Interviewer: What surface does the binder cover on this target, a metallopeptidase family protein from Actinomycetes?

Designer: The binder, an antibody Fv, lies across an acidic helix, a neighboring strand and nearby loops. Every structure and outcome here comes from computation, with nothing measured in a lab.

Interviewer: The target sequence is: MIEVSDERFEELVELAFDQVPQQFLDHMRNVVLLIEDFNPDSPYILGLYHGVALTERTFNHGGLPDSITIYKGALQNYCNSEEQLVEQVRVTVLHEIGHYFGLGEEDLHRLGYA

The starting binder is: VH: QVQLQESGPGLVKPSETLSLTCTVSGFHIRGRLQHWVRQAPGKGLEWLGVIVNGDDDLYNTPFTSRLTISVDTSKNQFSLKLSSVTAADTAVYYCARELYRSLLHWGQGTLVTVSS VL: EIVLTQSPDFQSVTPKEKVTITCRASQSINNNEHWYQQKPDQSPKLLIKHVNELLSGIPSRFSGSGSGTDFTLTINSLEAEDAATYYCQQNPGYRLTFGQGTKLEIK

Predicted complex (target, then binder):
């Protein structure tokens, strides 16, 4: 377990986002990045993608943006150092981006993002 | 260090369009929730609206016909336009960043006076 | 639309005393309730997020409690610098609602 300030955690998320390959960022649309302490259904969930994957979208899909939520409390409990936290935030971000692009859990596991 | 700063004209004539820009430093606004809030002199806080990446914007119901919020991710800026203003639109205008379902970072605010 | 009603609208308070401000939501907002302090001529400042989580640098004399529709901000030993207007806020998704505010003044 490691604890960091809200401001420091935000910086780690920005660092992780900066390391996302640009080709993914260039094809991302209508996705909001959220930070919460814990998922209301499980304190162990590190990140969550909510929405319709890019490969399943229709042209006329309207409404609220897809979201990627990163759970600070869960990540702090999961990690034992700031170095580990930085890496795990990055892995978690890339995992949820994978869902936006239609990757399943098996694909993400094989790529090292699970 | 996150900073938000409002800029724009402090005086606007009735019936014209109020236009403000919020310049953000310390984080990239792409994929983040950016809000405008205002406060008339001696009154409470009034939420105006929110935008994400220019595709999804939500406005407080009284403003839906007059308010446009826009974002320019290349400049790390977002903007507010309020058309057909009256004296009732005189207020301090704040831009703010949402985190944890709350407004964690606020600009210093800019007073806009609607007067002839 | 969810309406937040604060009570009282105004309170004149004595230093060192306990102050309680309430926020009532027109329907359940779970734990999506937050508190702000605004001093004259300043931007609002987030004090407490998610009912009872104090932000870094906020004095421990501030606390929050409640659930569902009824929430409370407490200042356990009022200091002179706590004279300000306090707002509750909720966010069920992307839309925000503020309470009307509670102004605290020193007697």
């Amino acid at each position: 377990m490691i604890e960091v300030s809200d401001e420091r955690f935000e910086e780690l998320v920005e660092l992780a986002f900066d390391q996302v390959p640009q080709q993914f960022l260039d094809h991302m649309r209508n996705v909001v990045l959220l930070i919460e302490d814990f998922n209301p259904d499980s304190p162990y969930i590190l990140g969550l993608y909510h929405g319709v994957a890019l490969t399943e979208r229709t042209f006329n899909h309207g409404g609220l943006p897809d979201s990627i939520t990163i759970y600070k409390g869960a990540l702090q409990n999961y990690c034992n150092s700031e170095e580990q936290l930085v890496e795990q935030v990055r892995v978690t971000v890339l995992h949820e981006i994978g869902h936006y692009f239609g990757l399943g859990e098996e694909d993400l596991h094989r790529l090292g993002y699970a | 260090q996150v900073q938000l700063q409002e800029s724009g004209p402090g005086l606007v004539k009735p019936s014209e369009t109020l236009s403000l820009t919020c310049t953000v430093s310390g984080f990239h606004i792409r994929g983040r929730l950016q809000h405008w809030v205002r406060q008339a002199p001696g009154k409470g806080l009034e939420w105006l609206g929110v935008i994400v990446n220019g595709d999804d914007d939500l406005y407080n119901t009284p403003f839906t016909s007059r308010l446009t919020i826009s974002v320019d991710t290349s400049k790390n800026q977002f903007s507010l336009k309020l058309s057909s203003v009256t004296a009732a639109d005189t207020a301090v205008y704040y831009c703010a960043r949402e985190l944890y379902r709350s407004l964690l970072h606020w600009g210093q605010g800019t007073l806009v006076t609607v007067s002839s | 639309e969810i309406v937040l009603t604060q009570s009282p609208d105004f309170q004149s308070v004595t230093p060192k005393e306990k102050v309680t401000i309430t926020c009532r939501a027109s329907q359940s907002i779970n734990n999506n309730e937050h508190w702000y302090q605004q001093k004259p001529d300043q931007s609002p400042k987030l004090l407490i997020k998610h009912v009872n989580e104090l932000l870094s640098g906020i004095p421990s004399r501030f606390s929050g409690s409640g659930s569902g529709t009824d929430f409370t901000l407490t200042i356990n030993s009022l200091e002179a610098e706590d004279a300000a207007t306090y707002y509750c806020q909720q966010n069920p998704g992307y839309r925000l609602t503020f309470g009307q505010g509670t102004k605290l003044e020193i007697k």

Numbering runs sequentially along each chain. What happens with heavy-chain Arg32Gln plus light-chain Leu55Lys?

Designer: The arginine forms a salt bridge with target Glu14 and rests against target Leu33, while the light-chain leucine only grazes target Asp6. The pair is computed to be unfavorable. No reliable binding arrangement emerges; lost charge pairing may contribute, but the replacements cannot be judged separately.

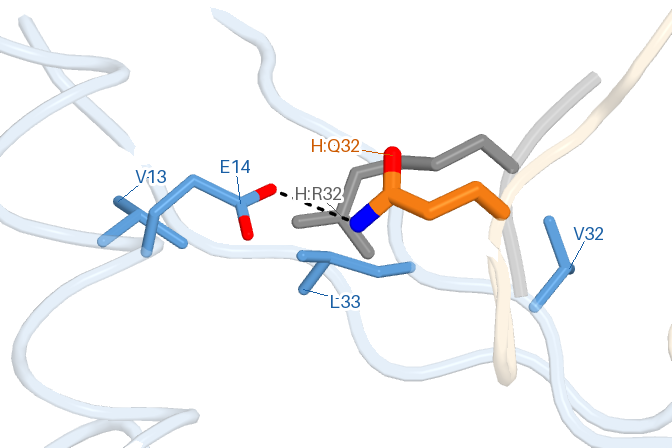
Heavy-chain Arg32Gln, with the old side chain gray, the new one orange, and target Val13, Glu14, Val32 and Leu33 blue. Here and below, any dashes link polar atoms that lie close in one sampled model; the text follows the consensus of the predictions, so the two can differ.

Interviewer: How about heavy-chain Tyr100Ile with Arg101Asn?

Designer: The tyrosine hydrogen-bonds to target Asp6, pairs backbones with Ile35, and touches Glu36, Asp37 and Lys72. The arginine makes a salt bridge to target Glu36. This mutant is computed to be unfavorable, and its placement is uncertain. Shortening both side chains plausibly removes packing and charge attraction together.

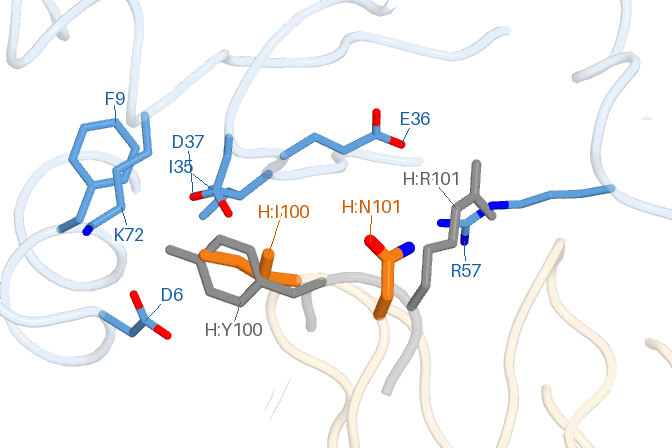
Heavy-chain Tyr100Ile and Arg101Asn near target Asp6, Ile35, Glu36 and Asp37.

Interviewer: And heavy-chain Arg101Tyr alone?

Designer: This replaces the partner of target Glu36 and is computed to be unfavorable. The new contacts cannot be trusted, but I infer that a neutral ring substitutes poorly for a positive charge beside that acid.

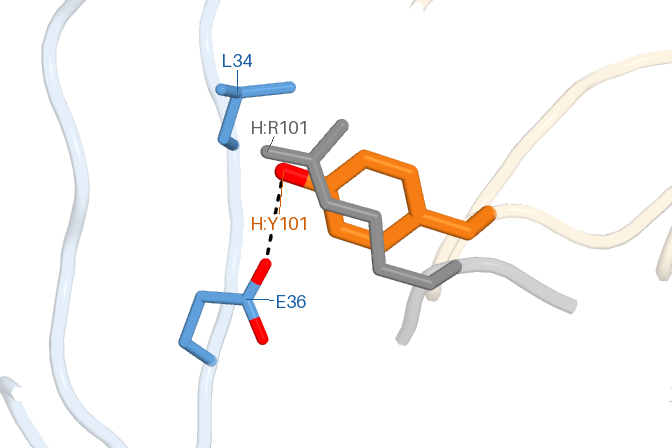
Heavy-chain Arg101Tyr beside target Leu34 and Glu36.

Interviewer: What of heavy-chain Tyr100Val with light-chain Lys49His?

Designer: The tyrosine lies along the target strand, and the lysine pairs with target Asp37. Changing both is computed to be unfavorable, leaving no dependable model of the complex. Valine covers less surface and histidine is mostly uncharged, so either could be responsible.

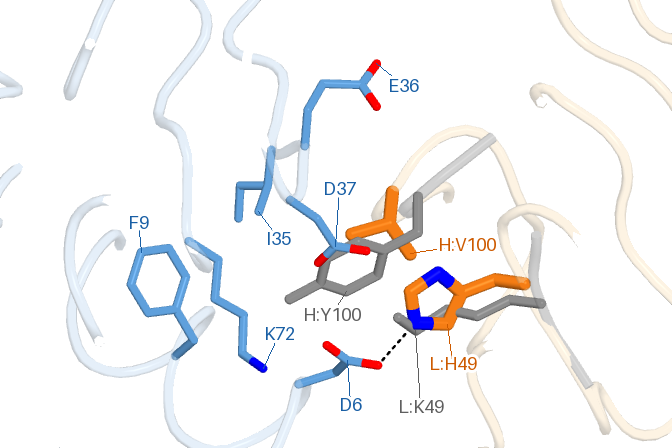
Heavy-chain Tyr100Val and light-chain Lys49His near target Asp6, Ile35 and Asp37.

Interviewer: What does light-chain Tyr94Asp do?

Designer: The original ring leans on target Leu64 and Pro65. Its replacement is computed to be unfavorable, so the starting design remains the current lead. The geometry is unresolved, though a small charged group probably suits that nonpolar patch poorly.

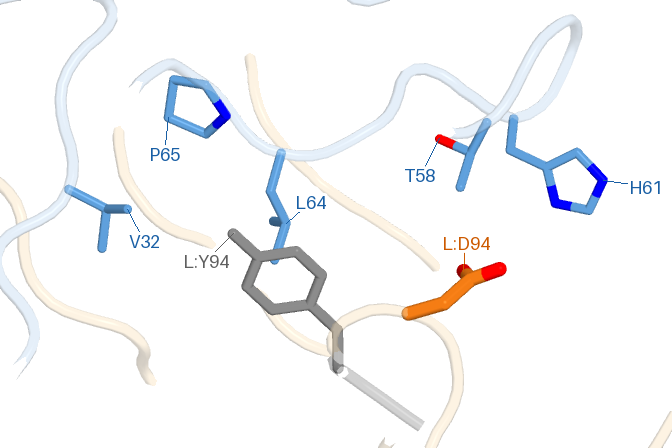
Light-chain Tyr94Asp with target Val32, Leu64 and Pro65.

Interviewer: How do heavy-chain His28Leu and Leu104Tyr fare together?

Designer: The histidine only brushes target Glu14 and Asp18, and heavy-chain Leu104 has no persistent target contact. The combination is computed to be strongly favorable, and both replacements enter the current lead. The new tyrosine hydrogen-bonds to target Asp6 and Glu7, while the new leucine finds no steady partner. Salt bridges also appear from heavy-chain Arg32 to target Glu10 and from light-chain Lys49 to target Asp6, although heavy-chain Tyr100 loses its hydrogen bond to that aspartate. A hydroxyl reaching the acidic helix is a plausible explanation, but this mutant does not isolate it.

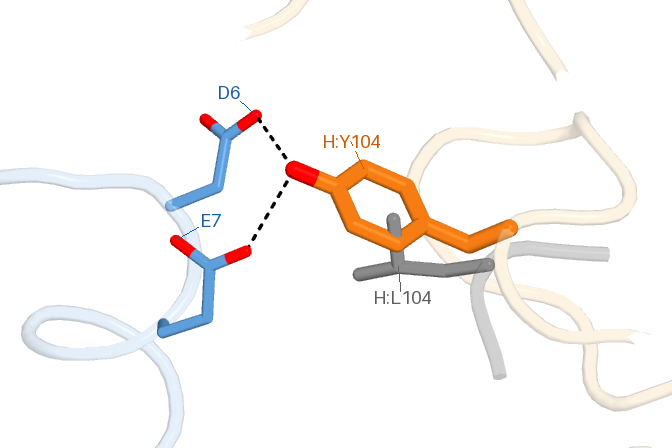
Heavy-chain Leu104Tyr beside target Asp6 and Glu7.

Interviewer: What about heavy-chain Arg32Lys?

Designer: The arginine now pairs with target Glu10 and Glu14 and touches Leu33. Lysine is computed to be about neutral and is not kept. It retains the bridge to target Glu14, which may be enough.

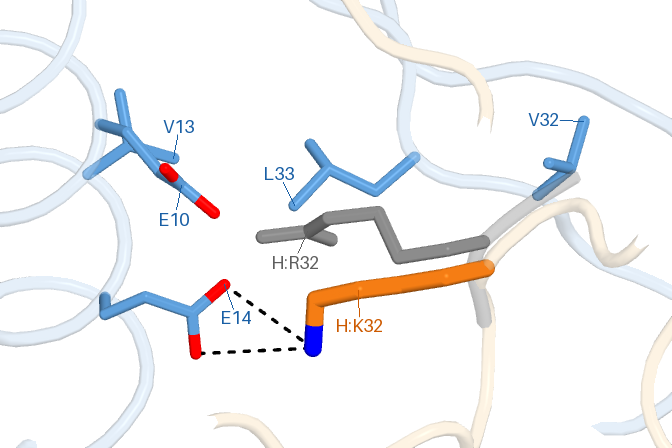
Heavy-chain Arg32Lys near target Glu10, Glu14 and Leu33.

Interviewer: And heavy-chain Arg32Trp?

Designer: This gives up both of those salt bridges, and the computed result is essentially unchanged, so arginine stays. Tryptophan spreads over target Glu10, Val13, Leu33 and Ile35 and hydrogen-bonds to Glu14. Broader packing seems to compensate for the missing charge.

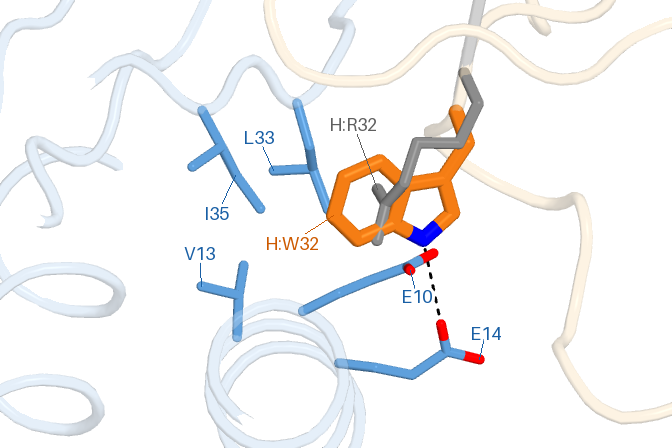
Heavy-chain Arg32Trp among target Glu10, Val13, Glu14, Leu33 and Ile35.

Interviewer: What follows from heavy-chain Arg97Tyr?

Designer: That arginine forms a salt bridge with target Glu10. Tyrosine there is computed to be unfavorable. It hydrogen-bonds to the same glutamate, while heavy-chain Leu99 loses contact with target Ile35. A neutral donor apparently does not match a charged partner here.

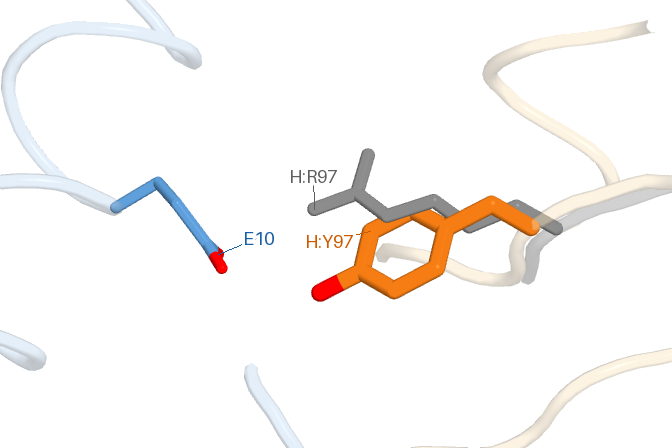
Heavy-chain Arg97Tyr beside target Glu10.

Interviewer: Suppose heavy-chain Tyr104Leu comes with light-chain Tyr94Asp?

Designer: The heavy-chain tyrosine bonds to target Asp6 and Glu7, and the light-chain one now touches target Val32 and Leu64. Losing both is computed to be strongly unfavorable, with no credible docking. Separate parts of the interface probably suffer at once, though their shares are unknown.

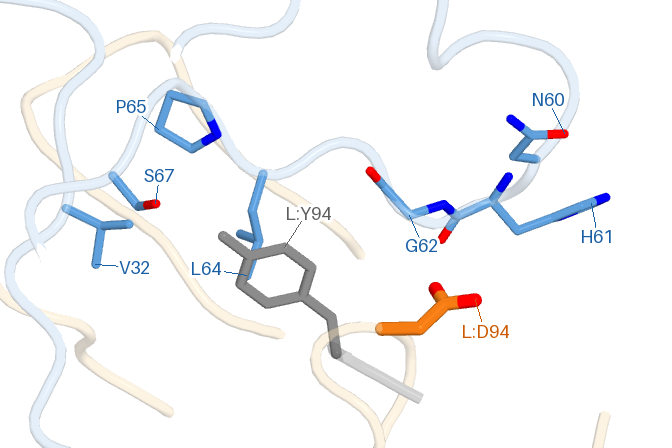
Light-chain Tyr94Asp near target Val32, Leu64, Pro65 and Ser67.

Interviewer: How does heavy-chain Asp56Trp turn out?

Designer: The aspartate sits against target Asn30 and Pro65. Tryptophan is computed to be favorable and joins the current lead. It keeps contact with target Pro65 and hydrogen-bonds to the backbone of Gly63, while heavy-chain Phe27 gains contact with target Glu14. The indole likely suits this loop by offering both a flat face for proline and a donor for a backbone carbonyl.

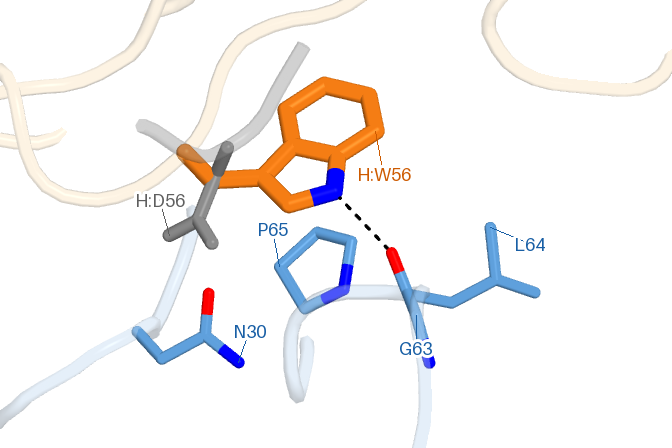
Heavy-chain Asp56Trp with target Asn30, Gly63, Leu64 and Pro65.

Interviewer: And heavy-chain Tyr104Asp?

Designer: The tyrosine both touches and hydrogen-bonds to target Asp6 and Glu7. This replacement is computed to be unfavorable. Those contacts vanish and the aspartate sits near target Glu10, suggesting that repulsion adds to the cost of losing the ring. A new salt bridge from heavy-chain Asp55 to target Arg29 does not appear to offset it.

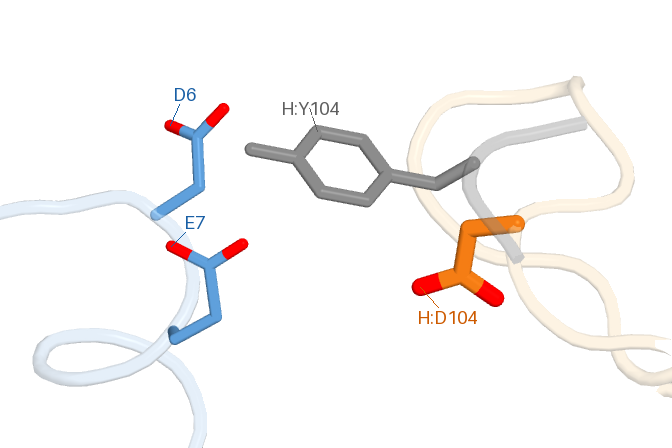
Heavy-chain Tyr104Asp beside target Asp6 and Glu7.

Interviewer: What is the effect of heavy-chain Arg97His?

Designer: The contact at stake is again the salt bridge to target Glu10, and the mutant is computed to be unfavorable. Like tyrosine, histidine offers only a hydrogen bond, strengthening the inference that this position needs positive charge. Heavy-chain Phe27 also loses its helix contacts.

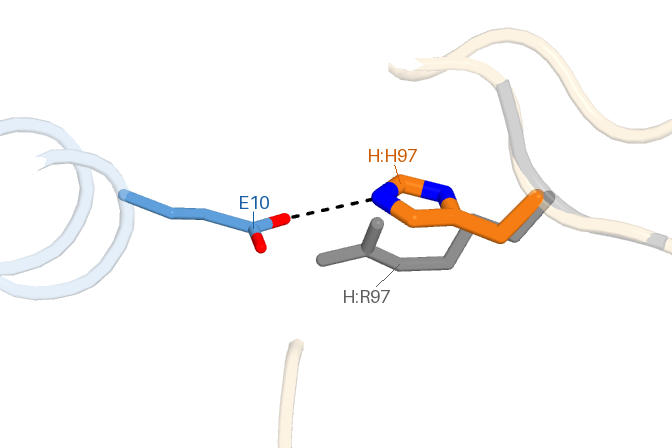
Heavy-chain Arg97His beside target Glu10.

Interviewer: Where does heavy-chain Arg32His land?

Designer: Arginine reaches target Glu10, Glu14 and Leu33 in the current lead. Histidine is computed to be unfavorable, and of those it touches only the leucine. Lysine and tryptophan both still engage the helix, so the position seems to accept either charge or broad packing, and histidine supplies little of either.

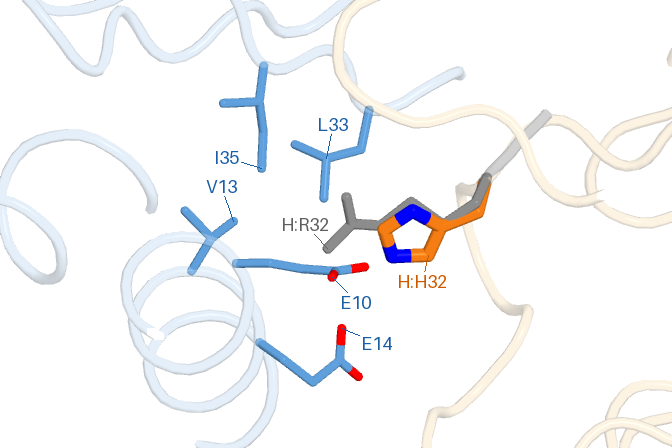
Heavy-chain Arg32His near target Glu10, Glu14 and Leu33.

Interviewer: What happens with heavy-chain Tyr100Asn?

Designer: The tyrosine spans target Asp6, Ile35, Glu36, Asp37 and Lys72, with a backbone hydrogen bond to Ile35. The swap is computed to be unfavorable. Asparagine hydrogen-bonds to target Asp6 and Asp37, but the backbone pairing and most of the packing disappear. The large ring probably helps seat its loop against the strand.

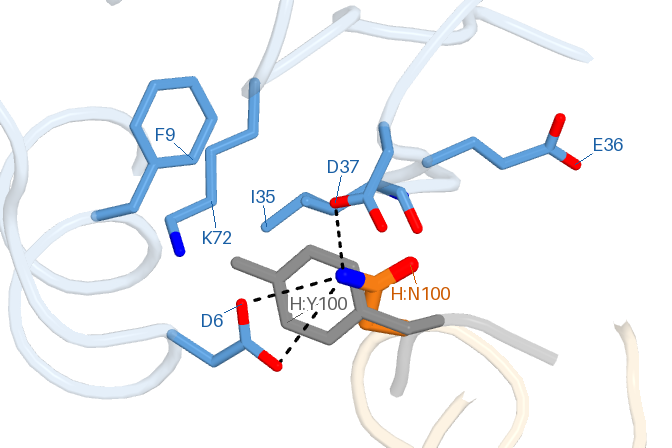
Heavy-chain Tyr100Asn among target Asp6, Ile35, Glu36, Asp37 and Lys72.

Interviewer: How about heavy-chain Phe27Leu?

Designer: The phenylalanine rests on target Glu10 and Glu14. Leucine is computed to be favorable and is carried forward. It lies against target Glu10 and Glu11, while heavy-chain Leu28 touches target Glu14 and bonds to it through its own backbone, and heavy-chain Val2 meets target Glu7. Some contacts go, including the bridge from heavy-chain Arg32 to target Glu14. The smaller side chain may let the loop settle better along the helix.

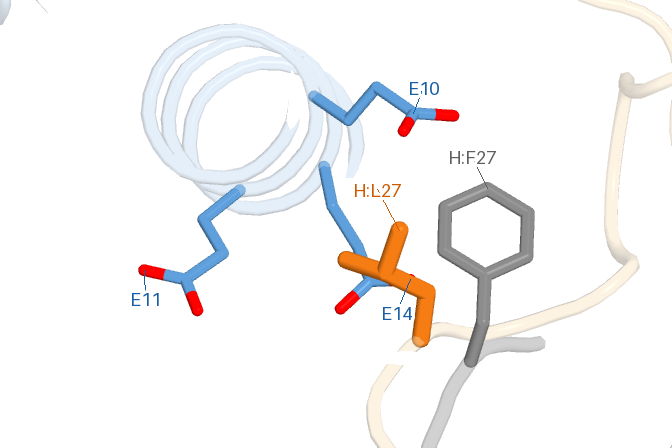
Heavy-chain Phe27Leu beside target Glu10, Glu11 and Glu14.

Interviewer: Which design is best overall?

Designer: The one carrying heavy-chain Phe27Leu, His28Leu, Asp56Trp and Leu104Tyr. It is computed to be far more favorable than the start, with a confidently predicted interface. Its sequence is: VH: QVQLQESGPGLVKPSETLSLTCTVSGLLIRGRLQHWVRQAPGKGLEWLGVIVNGDWDLYNTPFTSRLTISVDTSKNQFSLKLSSVTAADTAVYYCARELYRSLYHWGQGTLVTVSS VL: EIVLTQSPDFQSVTPKEKVTITCRASQSINNNEHWYQQKPDQSPKLLIKHVNELLSGIPSRFSGSGSGTDFTLTINSLEAEDAATYYCQQNPGYRLTFGQGTKLEIK

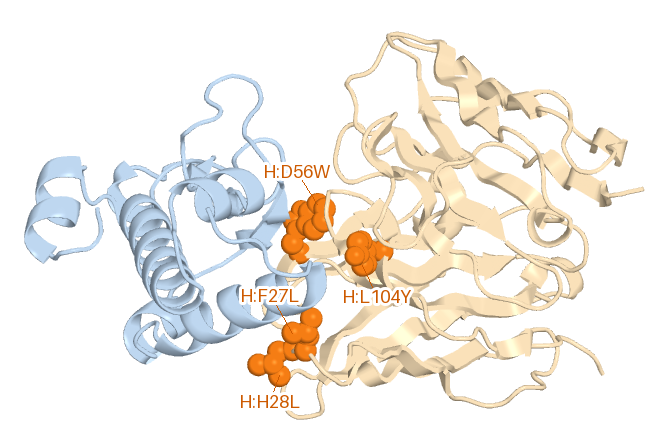
The whole final complex, with the target pale blue, the binder pale orange and the side chains that differ from the start as orange spheres.

Interviewer: So what does this target want from a binder?

Designer: Along the acidic helix, the predictions favor positive charge at heavy-chain 97, a hydrogen-bonding tyrosine at heavy-chain 104, and leucine over phenylalanine at heavy-chain 27. Heavy-chain 32 can be arginine, lysine or tryptophan. Along the strand, they favor keeping heavy-chain Tyr100 with its backbone pairing, and heavy-chain Arg101, although that arginine ends up against target Leu34 rather than Glu36. Around target Leu64 and Pro65, they favor aromatic rings at heavy-chain 56 and light-chain 94.

They argue against aspartate at those two positions or at heavy-chain 104, against histidine in place of the helix-facing arginines, and against shrinking heavy-chain Tyr100, even when the smaller residue adds hydrogen bonds.